User: The target is a tetratricopeptide repeat protein from Phocaeicola plebeius.

Target sequence: MDKVFACFSDAAKSGVLEAQYELVVCYRCGEGTEQDIRTAMYWYEKAADQGYLQAYQNMGIVYQNGLGDVPIDYDKAFICFKKAAEEESPDAYFCVGNCYLNGLGVDKNVKEAAAWFKKAAEKGEPDSMFHLAWMYQEGIGVEKNDELSEDYLYKAVKAGWEPAIKIMEEKD

Starting nanobody, numbered sequentially along the chain: QVQLVESGGGLVQAEGSLRLSCLVSGDISGIYMKGWYRQAPGKQREFVARISSRGYTYYADSVRGRFTISKDNSKKTLYLQMGSLQPEDTAVYYCRLWGRRTYWGQGTQVTVSS

Computed backbone of the complex, before any changes:
């Protein structure tokens, strides 16, 4: 057992939040210990119990995609994203919106998806701005509105989405 | 200038599969979403599937569970894997790039025989 890992483990058990986060990284990535995603999820929960609600965002991603011996579980992913959204996180709002858009862990509801994307967009989240622009262009979940579609595209570009899109397209 | 070239269409029996490809060339800065639309004879063009630059997908209800959209950025190609094809899927399929500008391909014919 790595000496640094043992220190993080002792501190995490004593309730030290930063150590709990470090243990998650250790178990999730197999650093200083063998990879163990279920144990990483346990320590995510302990961090969340102390008010670190970002842990729910990360847990939601694990449940939505599956990792290691943790299978895909859309119901649990949705619950996690909803809990993360209690901190008014734009990323969590987007993830909840996407769950409604695609019926992941909740009945598909394009109107709810648009409402959640609007909340994320109000906080500057650019994926939601692009999703809303498309939804207004197609009339999905909202009444078709080309002017609002263009407004949301402009906002996403202003939020710096265009440089990120270019980088992703070049690397993908 | 941007060009979109669809391929992979053809005649297939019901319950069969096809994979459509859309090769993209030119400067596509400002494109966020890529997708497929289709137009059956005598009908309006309708949405099929789309994928965002970060990989978020969305499908029309009529194809959800049967079709899969994907992309290969290194080959600058958008794909539509079509399974469990039915005669109602017969249409010209168009790829579309969307963002600050919209680009359409010329289409590829898919015909599903009973």

Advisor: Every structure and binding outcome here is computed, not measured.

User: What happens with isoleucine 28 to valine and glycine 99 to serine in the nanobody?

Advisor: Ile28 in CDR1 grazes target Glu169, and Gly99 in CDR3 grazes target Leu153. Predicted affinity rises, and this candidate becomes the reference. Val28 has no lasting contact and Ser99 still only brushes Leu153, so the contacts don't explain the gain.

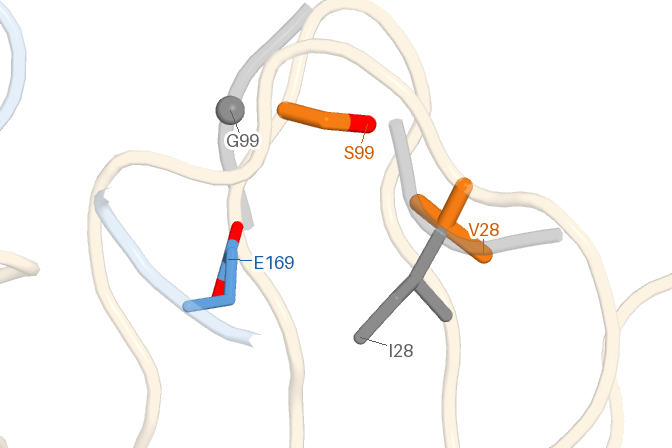
Isoleucine 28 to valine and glycine 99 to serine near target Glu169, with old side chains gray, new ones orange and target residues blue. In every panel, a dashed line is a polar contact in that particular model; some don't hold up in repeat predictions, and the text doesn't count them.

User: And glycine 30 to methionine with serine 99 to isoleucine?

Advisor: Gly30 in CDR1 has no regular partner, and Ser99 skims target Leu153. The calculation strongly disfavors the pair and finds no reliable binding pose. Either larger side chain might crowd its loop.

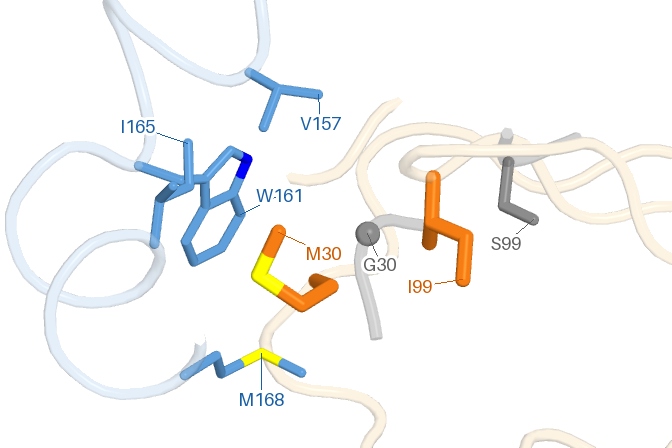
Glycine 30 to methionine and serine 99 to isoleucine, with target Val157, Trp161, Ile165 and Met168.

User: What about tyrosine 32 to glutamine and serine 99 to glutamate?

Advisor: Tyr32 in CDR1 rests against target Phe130 and Leu153, with Ser99 at the edge of the latter. This is a much poorer predicted binder, with no dependable placement. Losing a ring and adding a charge could each be costly beside that hydrophobic patch.

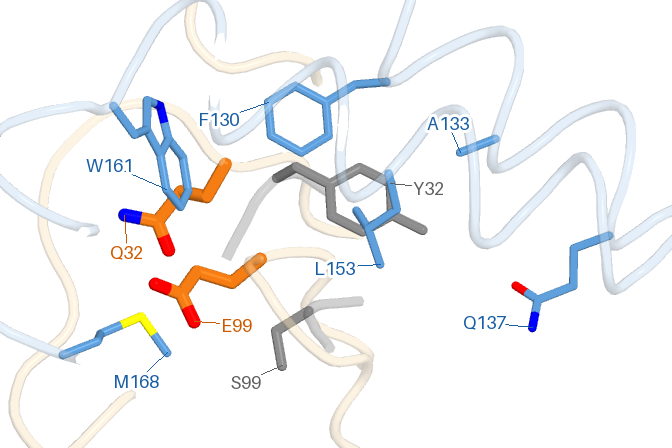
Tyrosine 32 to glutamine and serine 99 to glutamate, with target Phe130, Gln137 and Leu153.

User: How does glycine 30 to glutamate fare with tyrosine 58 to methionine?

Advisor: Gly30 makes no stable contact, while Tyr58 in CDR2 lies against target Leu101, Lys108 and Trp134. Predicted affinity falls sharply, and the complex is left uncertain. Both substitutions of Gly30 accompany large losses, so the loop may need its flexibility, though neither is tested alone.

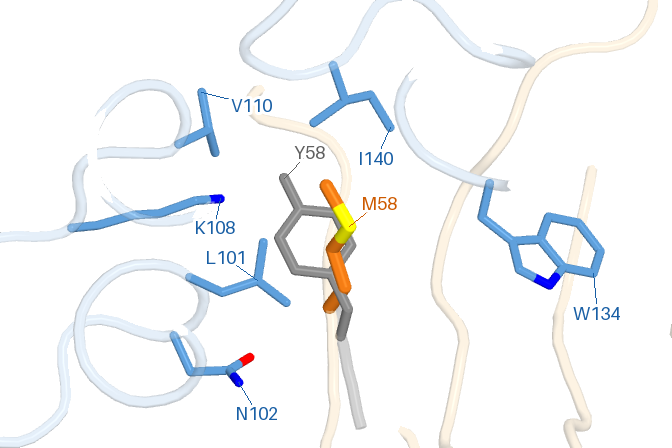
Tyrosine 58 to methionine, with target Leu101, Asn102, Lys108 and Trp134.

User: What do serine 53 to isoleucine and tyrosine 59 to arginine do?

Advisor: Neither CDR2 residue consistently touches the target. The pair is predicted to be beneficial and becomes the reference. Ile53 packs against target Phe130 and Pro163, while Arg59 remains unengaged, and binder Ser99 gains a hydrogen bond to target Glu170. The added hydrophobic contact is a plausible cause, but its effect is not isolated.

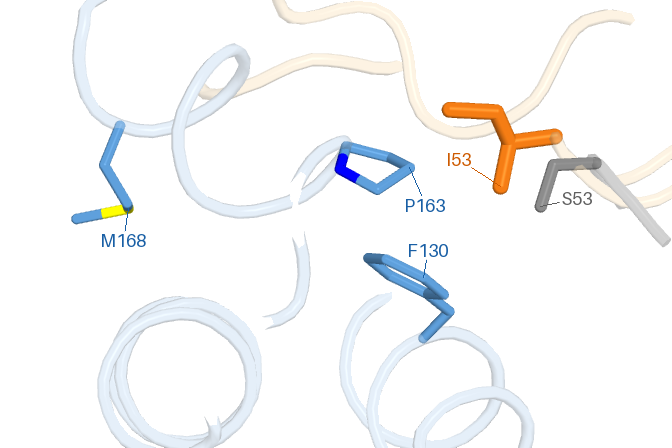
Serine 53 to isoleucine, with target Phe130, Pro163 and Met168.

User: And tyrosine 56 to phenylalanine with tryptophan 98 to tyrosine?

Advisor: Tyr56 in CDR2 meets target Phe94, Asp127 and His131. Trp98 in CDR3 contacts target Trp134 and Glu138, hydrogen bonding to the latter. Predicted affinity falls. Phe56 loses His131, and Tyr98 bonds to Trp134 but gives up Glu138. Both side chains stay aromatic, so the missing hydroxyl or the smaller ring may matter.

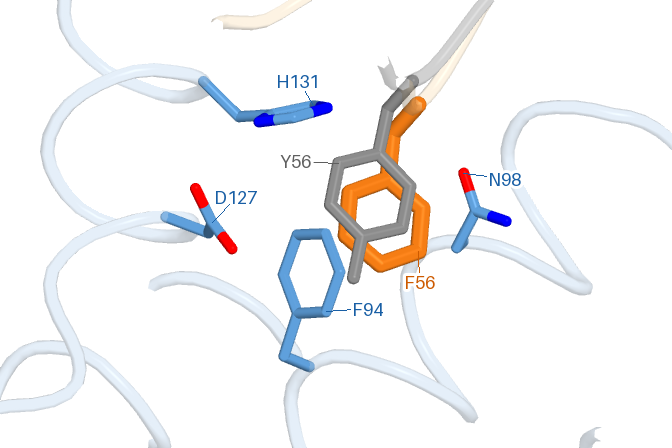
Tyrosine 56 to phenylalanine, with target Phe94, Asp127 and His131.

User: What about arginine 50 to isoleucine and tyrosine 58 to threonine?

Advisor: Arg50 in CDR2 hydrogen bonds to target His131 and leans on Trp134. Tyr58 touches target Leu101, Lys108 and Trp134, with a hydrogen bond to Lys108. The candidate is a better predicted binder and is carried forward as the reference. The pose shifts, with Ile50 against Trp134 and Thr58 against Leu101, hydrogen bonded to target Asn102. Two shorter side chains may let CDR2 settle more snugly against the helices.

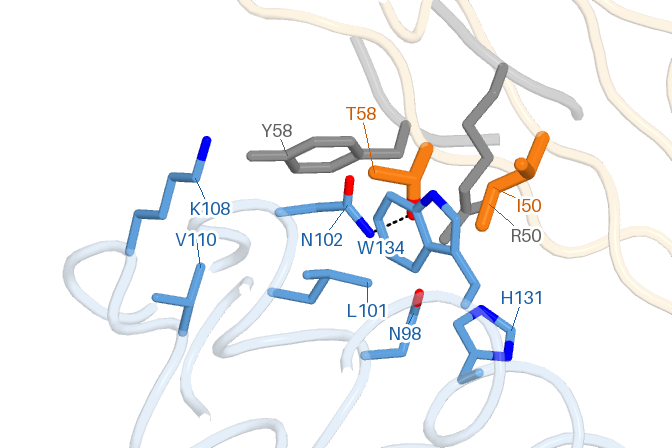
Arginine 50 to isoleucine and tyrosine 58 to threonine, with target Leu101, Asn102, His131 and Trp134.

User: How about serine 52 to phenylalanine and arginine 59 to asparagine?

Advisor: Ser52 in CDR2 hydrogen bonds to target Asp127, and Arg59 just reaches target Asn102. The combination is predicted to be deleterious. Phe52 contacts target Phe130, His131 and Trp134, while Asn59 stays peripheral. The nanobody moves, and its Ile53 leaves target Pro126. The new aromatic packing may not repay the lost bond and displacement.

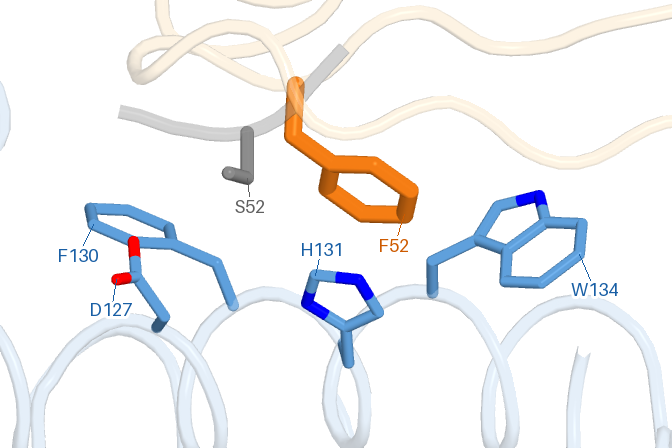
Serine 52 to phenylalanine, with target Asp127, Phe130, His131 and Trp134.

User: What comes of isoleucine 50 to tyrosine and tyrosine 56 to threonine?

Advisor: Ile50 sits against target Trp134, and Tyr56 against target Phe94. Predicted affinity falls steeply, with no convincing pose. A rigid ring may not fit at 50, or threonine may be too short to reach Phe94.

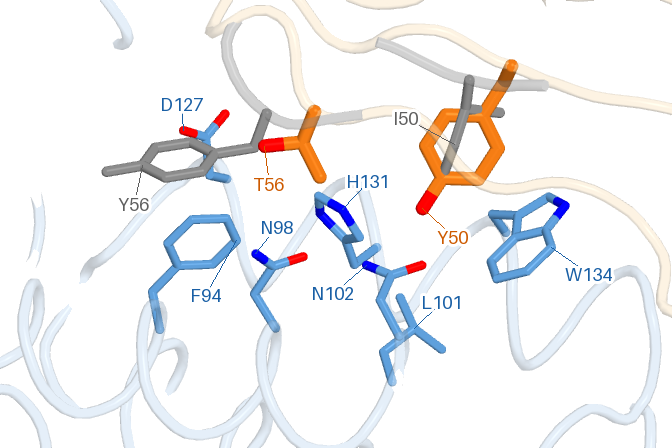
Isoleucine 50 to tyrosine and tyrosine 56 to threonine, with target Phe94, His131 and Trp134.

User: And restoring two starting residues, threonine 58 to tyrosine and serine 99 to glycine?

Advisor: Thr58 touches target Leu101 and bonds to Asn102, while Ser99 brushes target Phe130, Leu153 and Val157. The pair is predicted to be very harmful. Tyr58 recovers its earlier partners and Gly99 grazes Leu153, but the pose changes and binder Ser52 loses its bond to target Asp127. Tyrosine may suit the earlier arrangement with Arg50 better than this one with Ile50, although Gly99 could also be responsible.

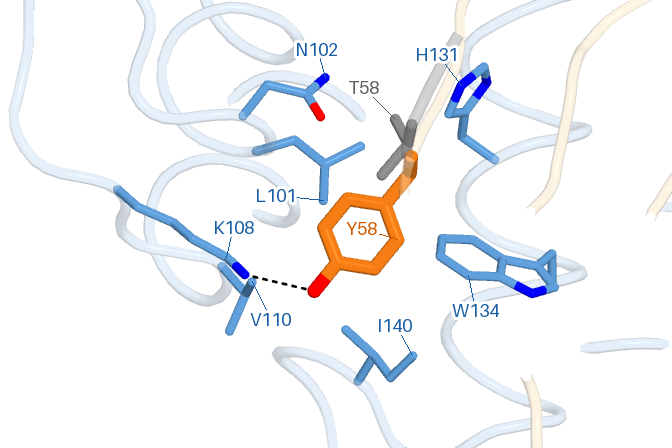
Threonine 58 to tyrosine, with target Leu101, Asn102, Lys108 and Trp134.

User: What about methionine 33 to proline and arginine 54 to serine?

Advisor: Met33 in CDR1 contacts target Phe130. Arg54 in CDR2 forms salt bridges with target Asp91, Glu125 and Asp127, plus a backbone hydrogen bond to Asp127. The change is predicted to be roughly neutral, so the reference stands. In a shifted pose, Ser54 hydrogen bonds to Asp127, Pro33 meets Phe130 and target Trp161, and binder Tyr32 gains Trp161 and Ile165. That packing may offset the salt bridges, or they may contribute little.

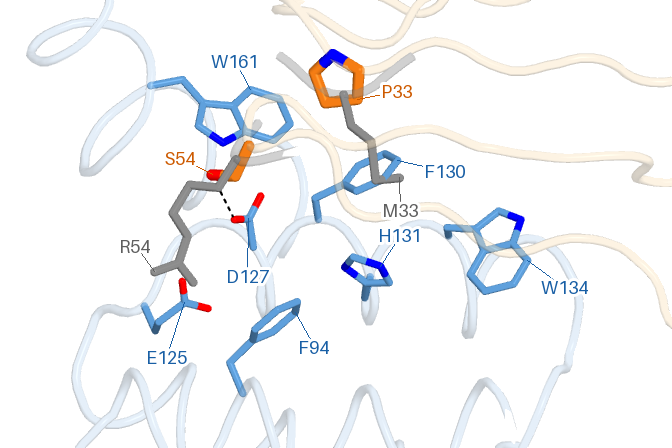
Methionine 33 to proline and arginine 54 to serine, with target Glu125, Asp127, Phe130 and Trp161.

User: And tyrosine 32 to tryptophan with threonine 102 to tryptophan?

Advisor: Tyr32 now only skims target Phe130, and Thr102 in CDR3 lightly touches target Gln137 and Leu153. The calculation disfavors this candidate. Trp32 covers target Phe130, Val157, Gly160 and Ile165, and Trp102 covers target Gln137, Ser149, Glu150 and Leu153. Yet binder Trp98 loses its hydrogen bond to Gln137, suggesting that the added bulk disturbs an existing fit.

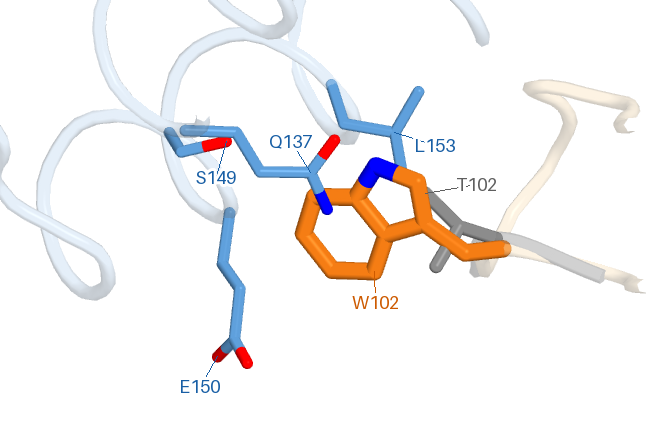
Threonine 102 to tryptophan, with target Gln137, Ser149, Glu150 and Leu153.

User: How do serine 52 to histidine and threonine 57 to tyrosine fare?

Advisor: Ser52 bonds to target Asp127, and Thr57 in CDR2 makes a backbone hydrogen bond to target Asn102. The result is a far poorer predicted binder that cannot be placed reliably. A ring at 52 may again displace the loop, though Tyr57 could contribute.

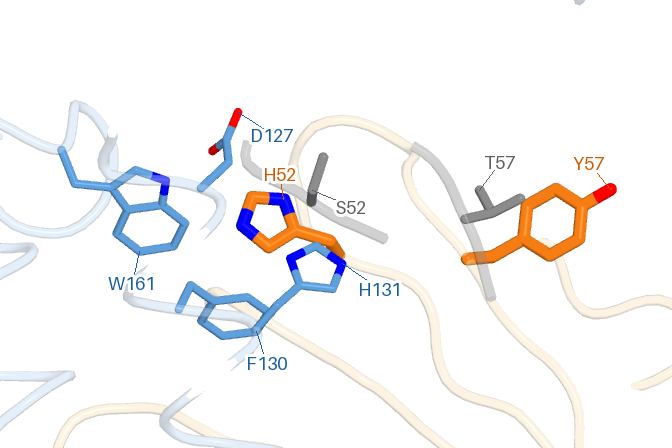
Serine 52 to histidine and threonine 57 to tyrosine, with target Asp127, Phe130 and His131.

User: What about tyrosine 32 to glutamine with serine 52 to phenylalanine?

Advisor: Tyr32 grazes target Phe130, and Ser52 holds target Asp127. Predicted affinity falls a long way, and no trustworthy pose emerges. Phe52 accompanies a smaller loss when Tyr32 is kept, hinting that the tyrosine matters more than its light contact suggests.

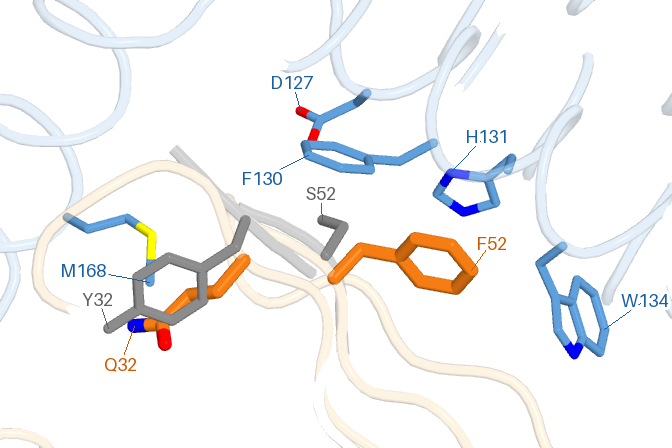
Tyrosine 32 to glutamine and serine 52 to phenylalanine, with target Asp127, Phe130 and Trp134.

User: And arginine 54 to proline with tyrosine 56 to lysine?

Advisor: Arg54 pairs with target Asp91, Glu125 and Asp127, and Tyr56 lies on target Phe94. The pair is predicted to be strongly deleterious, leaving the binding mode unresolved. Since serine at 54 is tolerated alongside Pro33, proline's backbone constraint or the loss of the ring at 56 seems a likelier cause than the missing salt bridges.

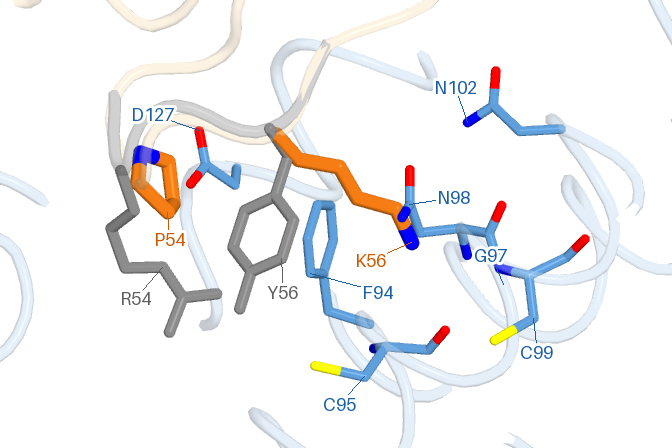
Arginine 54 to proline and tyrosine 56 to lysine, laid onto the reference pose, with target Phe94, Asn98 and Asp127.

User: Which design is best overall?

Advisor: It is the reference carrying Val28, Ile50, Ile53, Thr58, Arg59 and Ser99. It is a far better predicted binder than the start, with a moderately confident interface.

Its sequence: QVQLVESGGGLVQAEGSLRLSCLVSGDVSGIYMKGWYRQAPGKQREFVAIISIRGYTTRADSVRGRFTISKDNSKKTLYLQMGSLQPEDTAVYYCRLWSRRTYWGQGTQVTVSS

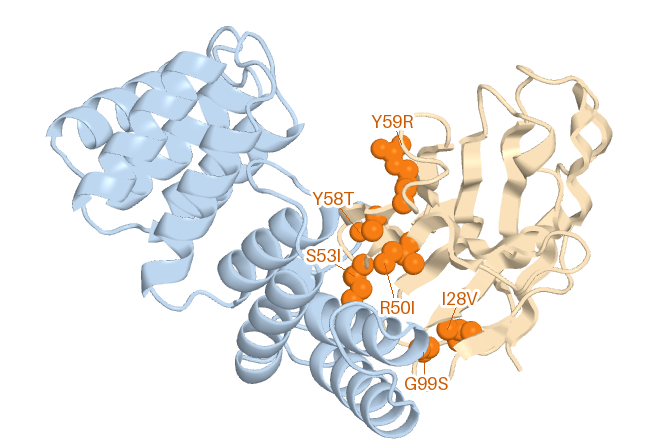
The final complex, with the target pale blue, the nanobody pale orange and side chains that differ from the start as orange spheres.

User: What does this target want from a binder?

Advisor: The predictions favor hydrophobic cover for target Phe130 and Trp134, supplied by binder Met33, Phe47, Ile50, Ile53 and Trp98, with Tyr56 against target Phe94. Around that, they favor small hydroxyl side chains: binder Ser52 bonding to target Asp127 and Thr58 to target Asn102. Binder Tyr37 and Arg96 engage target Glu138, and Asp61 pairs with target Lys108, though these are untested. Arginine at binder 54 complements an acidic patch but appears replaceable.

Because substitutions come in pairs, individual blame is an inference. Still, the predictions argue against rings at binder 52, replacing Gly30 or Tyr56, glutamine at 32, proline at 54, and bulk or negative charge at 99. They favor preserving the fit of CDR2 over adding large side chains for extra contact.